# Fitting a minibinder to a DUF6884 protein

The surface this binder covers is mostly loops, with one helix alongside, and mixes aromatic and charged side chains. It belongs to the target, a DUF6884 domain-containing protein from Polyangiaceae.

Target sequence: MFTEKQPGAKRVALVGCSALKNKKPAPAKDFYTSALFRAAYAYAEKTCDVVVIVSAFYGAVAPKTVLHPYDRSLRKFRKNDREDWGARTIGELLSAFNPPPQLVILAGKVYADALVHGAHWHNLPRPEEPLRKIRGCGARVAWMKANTPDVKSSPCQWGNQ

Starting minibinder, 70 residues: QPEEDRRRLEIFSLVDEGRYEEAIEVLKKRKGAPVIDRKSLAYHILQQSKGKKEVEKEIEKIIKELEKLQ

Folding the sequences together gives this model.
Amino acid sequence: MFTEKQPGAKRVALVGCSALKNKKPAPAKDFYTSALFRAAYAYAEKTCDVVVIVSAFYGAVAPKTVLHPYDRSLRKFRKNDREDWGARTIGELLSAFNPPPQLVILAGKVYADALVHGAHWHNLPRPEEPLRKIRGCGARVAWMKANTPDVKSSPCQWGNQ
Amino acid sequence: QPEEDRRRLEIFSLVDEGRYEEAIEVLKKRKGAPVIDRKSLAYHILQQSKGKKEVEKEIEKIIKELEKLQ
């Protein structure tokens, strides 16, 4: 899944999948088609060093990885199964990042809660959740658009150590 | 469903390790999963095994069979 080494990455976005999916194979960044996903991907690309897309079916995937249609939603799982998914998905990332980066979650509540659980399970720093106190898809999209810089932020002026 | 989840995860792990023939054998055991999901796993194996001629032949045969299902 997400196996490419990313040494020196400081901030890593975890962008949640959407129920709206392409009906044909497409790169993960184009496979999920909701306004919320597209705003989250655009925000992540400008504000983080690496963007990881998270899927109930595929786990952690790179944006360019071609995905095929599937029928699986974390919203249908019991709490323990969501937590297992979160721990496994975060675990897939562990070997790609050294030292562990700051995780930034841009996903719906069900996926975000599972990923926070997974980070805790693996003793990682608590992920940032920019959308946590913003309710509703429209408000979240508006916030992300308003906070997406025109030029990619310097990933880590402090991280040039 | 737990058994199908285990097999799905096993396939992804085997593919990540380059163990494509083993991933195909696990895929053949996934008779309880929806056809759309089985097709997605088969295409993932095909895509990741690019250049492995014998693996590609075997998985393409499975894809043809899955495409016949409704």

The binder meets the target through its first and third helices. All structures and binding effects here come from computation, not from experiment. Each trial makes one swap in the working design, the best binder so far, and is judged against it.

## Around the target's Asp71 and Arg72

Problem: The binder's loop residue Pro34 has no lasting contact with the target. What's the likely effect of P34K?

Solution: A predicted gain in binding. Lys34 lies against the target's Asp71 and forms a salt bridge with it, which probably explains the gain. P34K joins the working design.

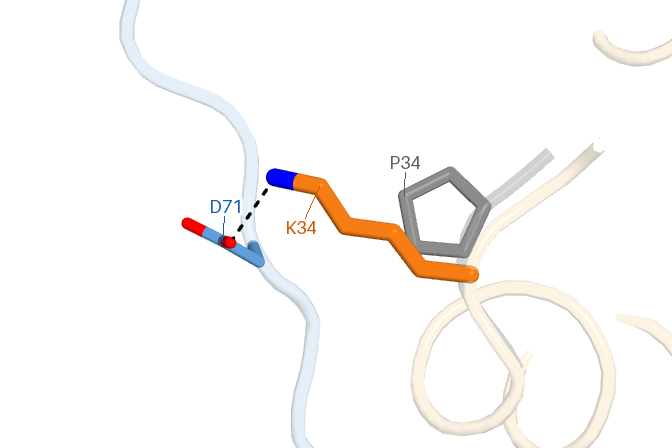
P34K, with the old side chain in gray, the new one in orange and the target's Asp71 in blue. Only one of the repeated predictions is pictured each time, with dashes for its possible hydrogen bonds; the text follows the consensus of the predictions, so the two can differ.

Problem: In the binder's first helix, Arg8 hydrogen-bonds to the backbone of the target's Phe57 and rests against both Phe57 and the similarly charged Arg72. Is binding gained or reduced with R8Y?

Solution: Reduced, in the prediction. Tyr8 still touches both residues but lacks the hydrogen bond, whose loss seems to outweigh any relief from repulsion. Arg8 stays.

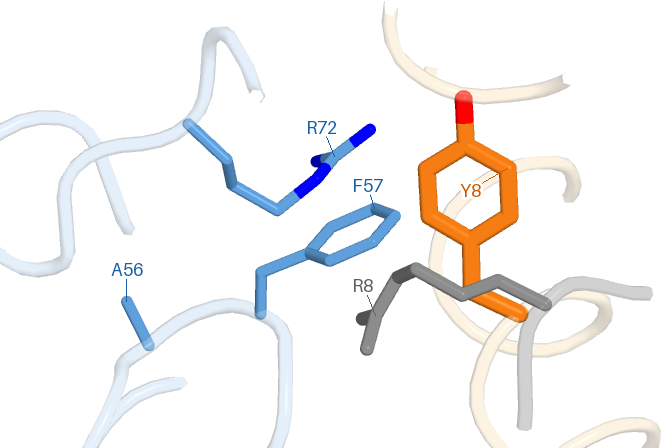
R8Y beside the target's Ala56, Phe57 and Arg72.

Problem: Asp37, in the binder's third helix, touches the target's Phe57 and hydrogen-bonds to the backbone of its Asp71. Does the D37N variant lose affinity?

Solution: No, it gains a great deal of predicted affinity. Asn37 makes the same contacts, so these don't explain it. Possibly a neutral amide sits more comfortably than a negative charge beside the acidic Asp71. D37N is carried forward.

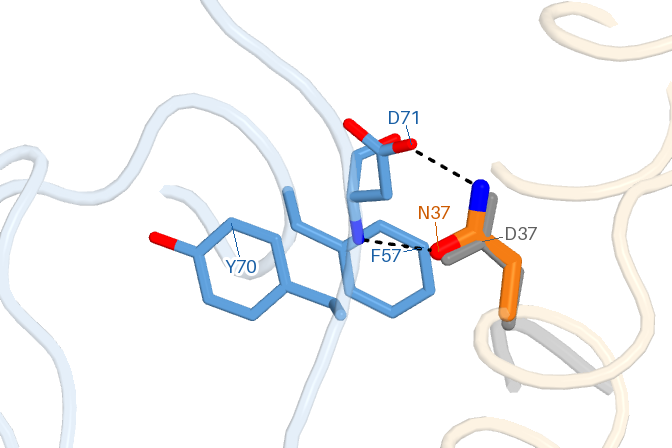
D37N with the target's Phe57, Tyr70 and Asp71.

## Along the binder's third helix

Problem: The binder's Gln47 touches the target's Val66, hydrogen-bonding to that residue's backbone and to nearby His68. What's the likely effect of Q47E?

Solution: No real change is predicted. Glu47 loses the backbone bond but retains the other contacts, which apparently suffice. Gln47 stays.

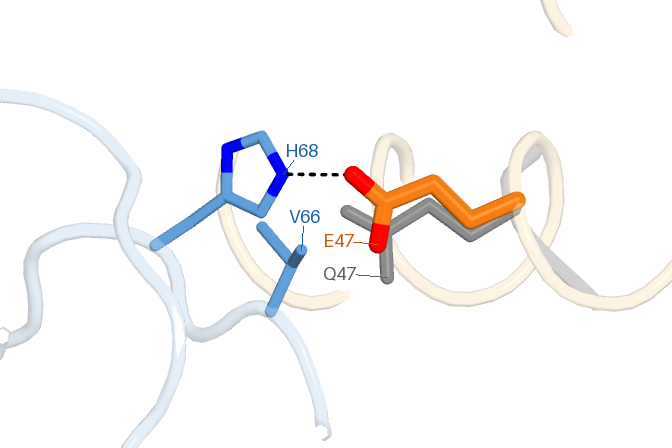
Q47E near the target's Val66 and His68.

Problem: The binder's Leu41 sits against the target's Phe57. Is binding gained or reduced with L41Y?

Solution: Predicted binding is sharply reduced. Tyr41 still meets Phe57, but the binder's Gln47 loses contacts with the target's Val66 and His68, and the binder's Asp5 nears the target's negative Asp81. The bulky ring may shift the whole binder, and Leu41 remains.

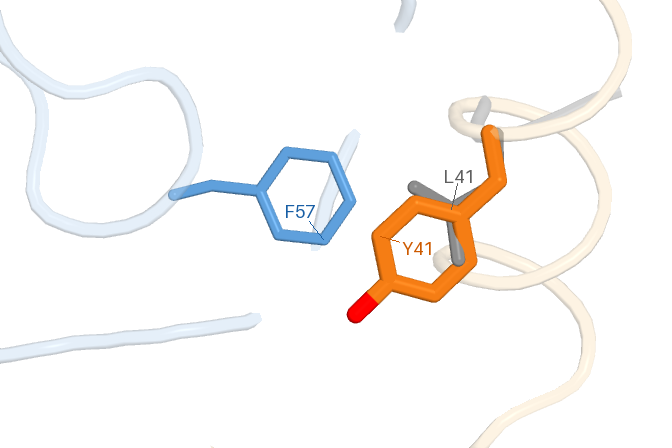
L41Y against the target's Phe57.

Problem: L41I gives the binder an isomer of that same leucine beside the target's Phe57. Does this variant lose affinity?

Solution: No, modelled affinity is preserved. Ile41 still touches Phe57, though the binder's Gln47 loses its hydrogen bond to the target's His68. A similarly sized hydrophobic side chain seems to serve about as well. The working design keeps leucine.

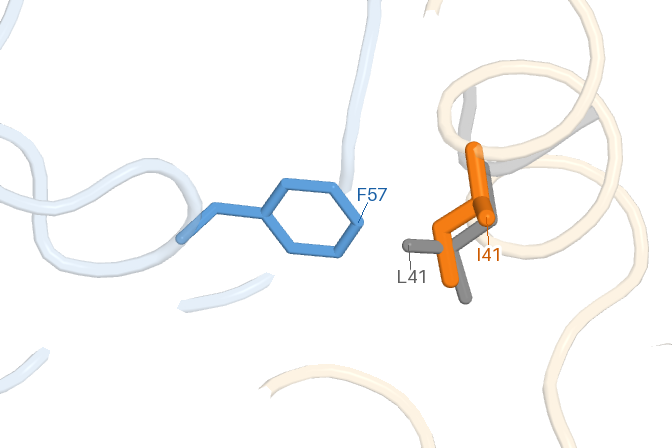
L41I beside the target's Phe57.

## Across both contact helices

Problem: The binder's Arg8 lies along the target's Phe57 and Arg72, hydrogen-bonded to the Phe57 backbone. What's the likely effect of R8W?

Solution: A large predicted loss in binding. Like tyrosine, Trp8 touches both residues without making the hydrogen bond, and its greater bulk may add to the cost. The swap is dropped.

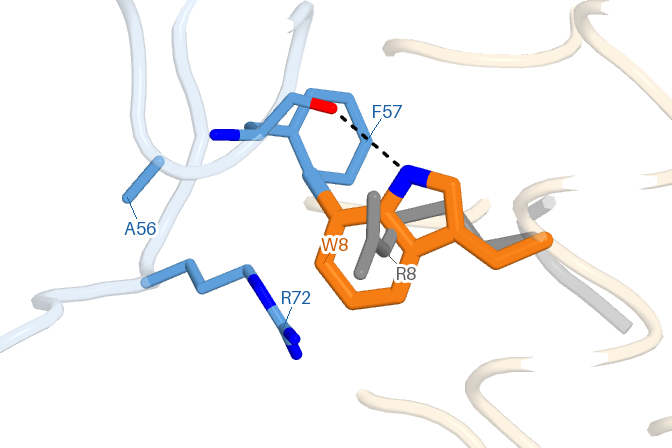
R8W with the target's Ala56, Phe57 and Arg72.

Problem: R8D reverses the charge of the binder's Arg8, next to the target's Phe57 and positive Arg72. Is binding gained or reduced?

Solution: Reduced, as computed. Asp8 forms a salt bridge with Arg72 but gives up the packing and the backbone bond, while the binder's Gln47 also loses contacts. Charge pairing apparently cannot replace arginine's reach and hydrogen bonding, so Arg8 is retained.

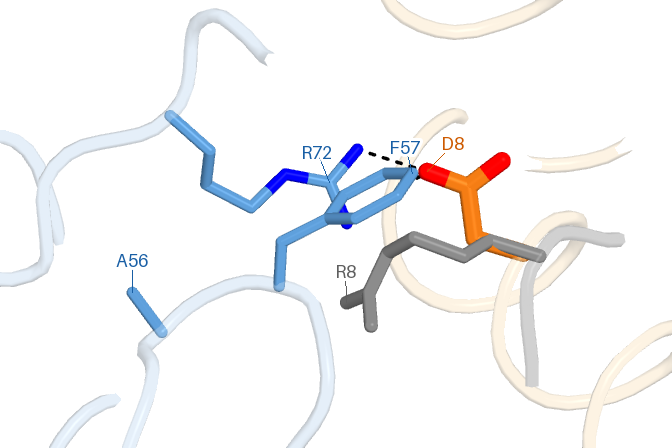
R8D near the target's Ala56, Phe57 and Arg72.

Problem: Ser40, in the binder's third helix, touches the target's Phe57 and hydrogen-bonds to its Tyr58 and the backbone of its His68. Does the S40Y variant lose affinity?

Solution: Yes, predicted affinity falls steeply. The binder can no longer be placed reliably, so its new contacts are unknown. There is probably too little room for a ring, and the swap is discarded.

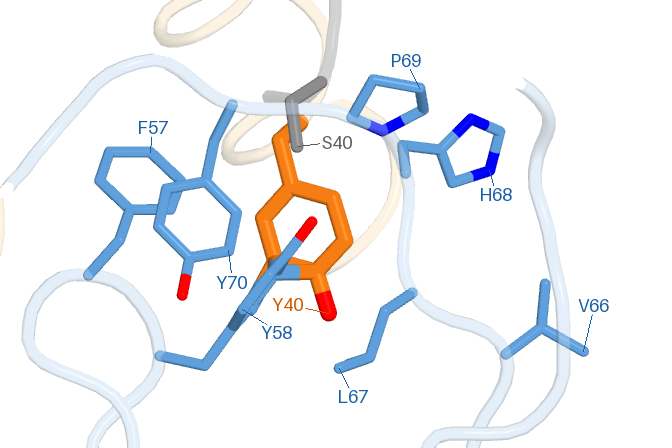
S40Y among target residues including Phe57, Tyr58, His68 and Tyr70.

Problem: Asp5, in the binder's first helix, forms a salt bridge with the target's Arg72. What's the likely effect of D5Y?

Solution: A heavy loss in binding is expected. Tyr5 meets the target's Phe77 and Trp85 instead, and the binder's Gln47 loses its packing against the target's Val66. The new aromatic contacts seem a poor trade for the salt bridge. Asp5 stays.

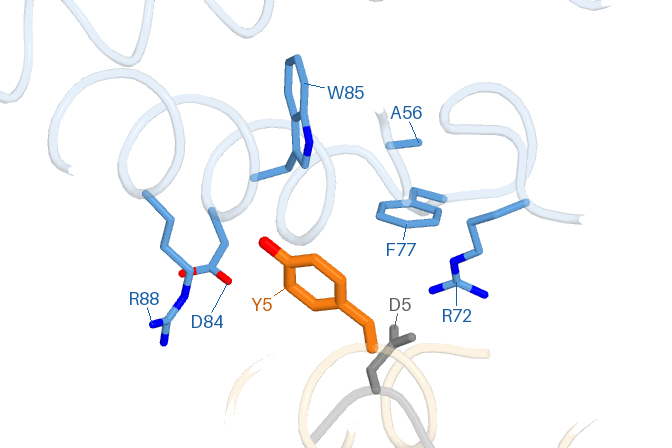
D5Y with target residues including Arg72, Phe77 and Trp85.

Problem: The binder's Asn37 touches the target's Phe57 and hydrogen-bonds to the backbone of its Asp71. Is binding gained or reduced with N37L?

Solution: Greatly reduced in the prediction, which yields no trustworthy arrangement of the complex. Leucine is close in size, but its side chain cannot hydrogen-bond, suggesting that this position needs a polar group. Asn37 remains.

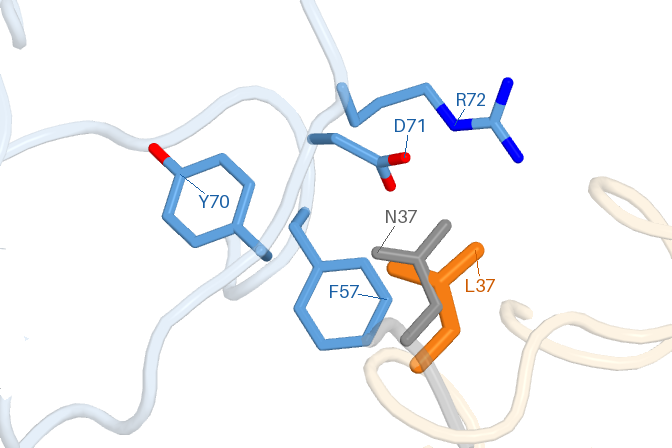
N37L with the target's Phe57, Tyr70, Asp71 and Arg72.

Problem: Pro2, at the start of the binder's first helix, makes no consistent target contact. Does the P2K variant lose affinity?

Solution: No, predicted affinity holds. Lys2 finds no steady partner either, which probably explains it, although the binder's Gln47 loses its hydrogen bond to the target's His68. Pro2 is kept.

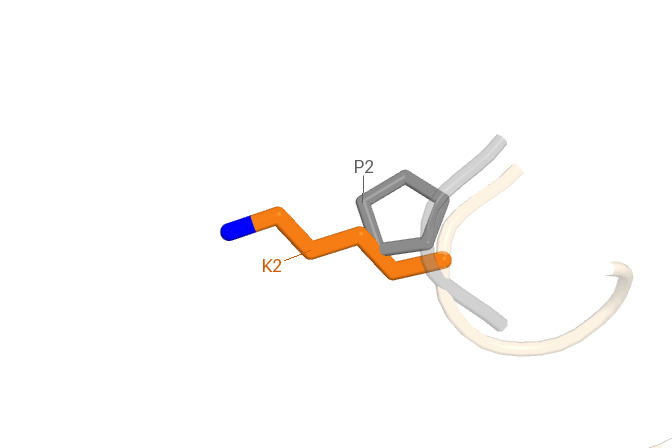
P2K, with no target residue close enough to show.

Problem: S40A removes the hydroxyl from the binder's Ser40, which touches the target's Phe57 and hydrogen-bonds to its Tyr58 and His68 backbone. What's the likely effect?

Solution: A gain in computed binding. Ala40 keeps the Phe57 contact and loses both hydrogen bonds, so contacts alone don't account for it. Alanine is still small, favors helices and costs less to bury than serine, any of which may help. S40A enters the working design.

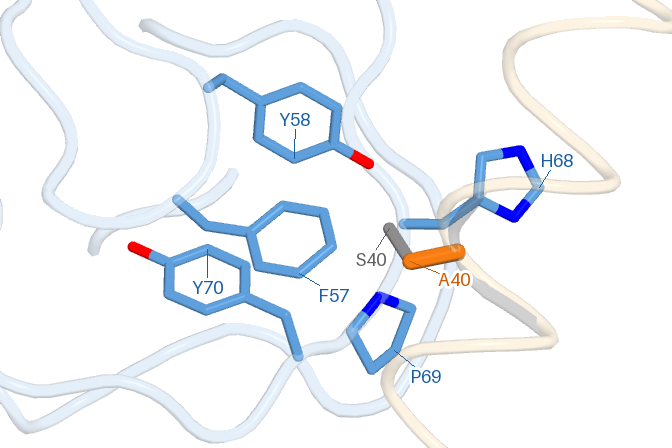
S40A among the target's Phe57, Tyr58, His68, Pro69 and Tyr70.

## The target's aromatic patch and the binder's periphery

Problem: Glu67, in the binder's fourth helix, has no stable partner on the target. Is binding gained or reduced with E67K?

Solution: Neither; it's predicted to be about the same. Lys67 also lacks a partner, so the reversed charge probably goes unfelt. Glu67 stays.

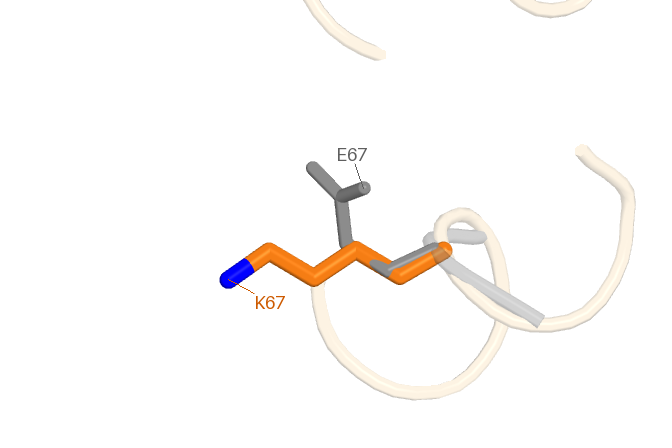
E67K, with no target residue near enough to draw.

Problem: Phe12, in the binder's first helix, nestles against the target's Met1, Phe57 and Tyr58. Does the F12W variant lose affinity?

Solution: Yes, modelled affinity is lost. Trp12 keeps those neighbors and adds a hydrogen bond to the Phe57 backbone, while the binder's Asp16 and His44 reach the target's Thr3 and Tyr58, respectively. Added contacts don't explain a loss; perhaps the larger ring strains the fit. Phe12 remains.

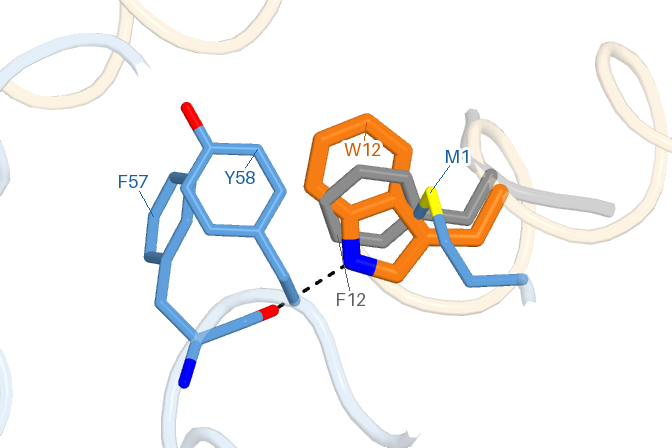
F12W against the target's Met1, Phe57 and Tyr58.

Problem: Glu60, in the binder's fourth helix, makes no lasting target contact. What's the likely effect of E60K?

Solution: No real change in predicted binding, presumably because Lys60 doesn't engage the target either. The swap is not kept.

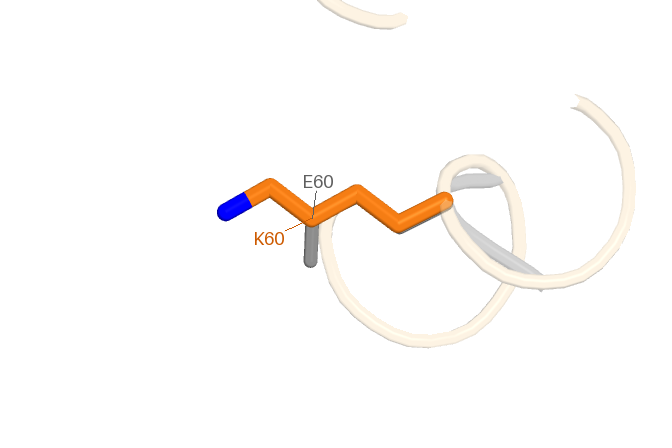
E60K, with no target residue in drawing range.

Problem: F12V puts a small, branched side chain where the binder's Phe12 meets the target's Met1, Phe57 and Tyr58. Is binding gained or reduced?

Solution: Strongly reduced, by prediction. Val12 touches only Met1 and seems too short to reach the aromatic pair. The binder's Asp5 and Ala40 gain contacts with the target's Phe77 and His68, respectively, but the binder's Asp16 approaches the target's negative Glu92. Phe12 stays.

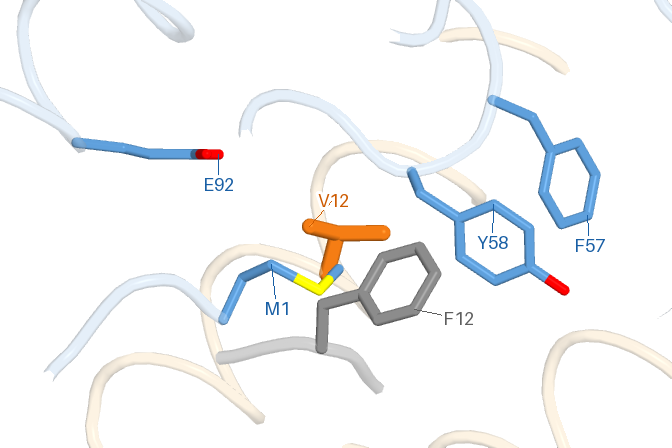
F12V with the target's Met1, Phe57, Tyr58 and Glu92.

Problem: Lys29, in a binder loop, has no regular contact with the target. Does the K29Q variant lose affinity?

Solution: No, affinity is expected to be preserved. Gln29 likewise makes no steady contact, so this charge seems to matter little. Lys29 is retained.

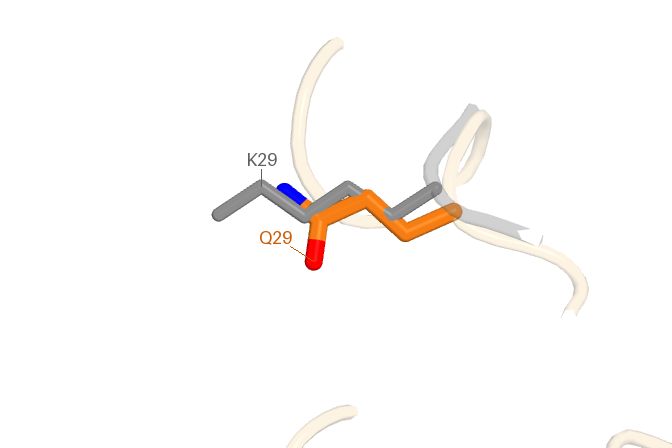
K29Q, with no target residue close enough to appear.

## What this target wants from a binder

The best design carries P34K/D37N/S40A. It is predicted to bind far better than the start, with a confidently modelled interface.

Final sequence: QPEEDRRRLEIFSLVDEGRYEEAIEVLKKRKGAKVINRKALAYHILQQSKGKKEVEKEIEKIIKELEKLQ

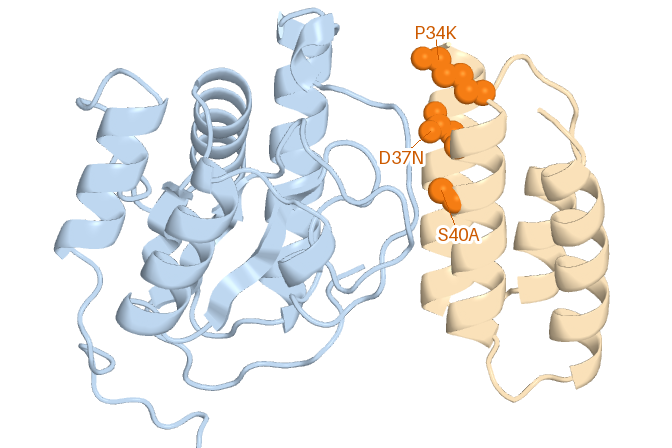
The final complex, with the target in pale blue, the binder in pale orange and the P34K/D37N/S40A side chains as orange spheres.

The predictions favor a binder that surrounds the target's Phe57 with well-sized side chains: arginine at 8 to reach its backbone, phenylalanine at 12, a neutral hydrogen-bonding asparagine at 37, a small alanine at 40, and leucine or isoleucine at 41. Beside this cluster, they favor salt bridges from the binder's Asp5 and Lys34 to the target's Arg72 and Asp71, respectively.

They argue against bulky rings at binder positions 5, 8, 40 and 41, aspartate at 8 or 37, leucine at 37, and a larger or much smaller side chain at 12. Glutamate at 47 is tolerated, and the swaps away from the interface offer no predicted gain.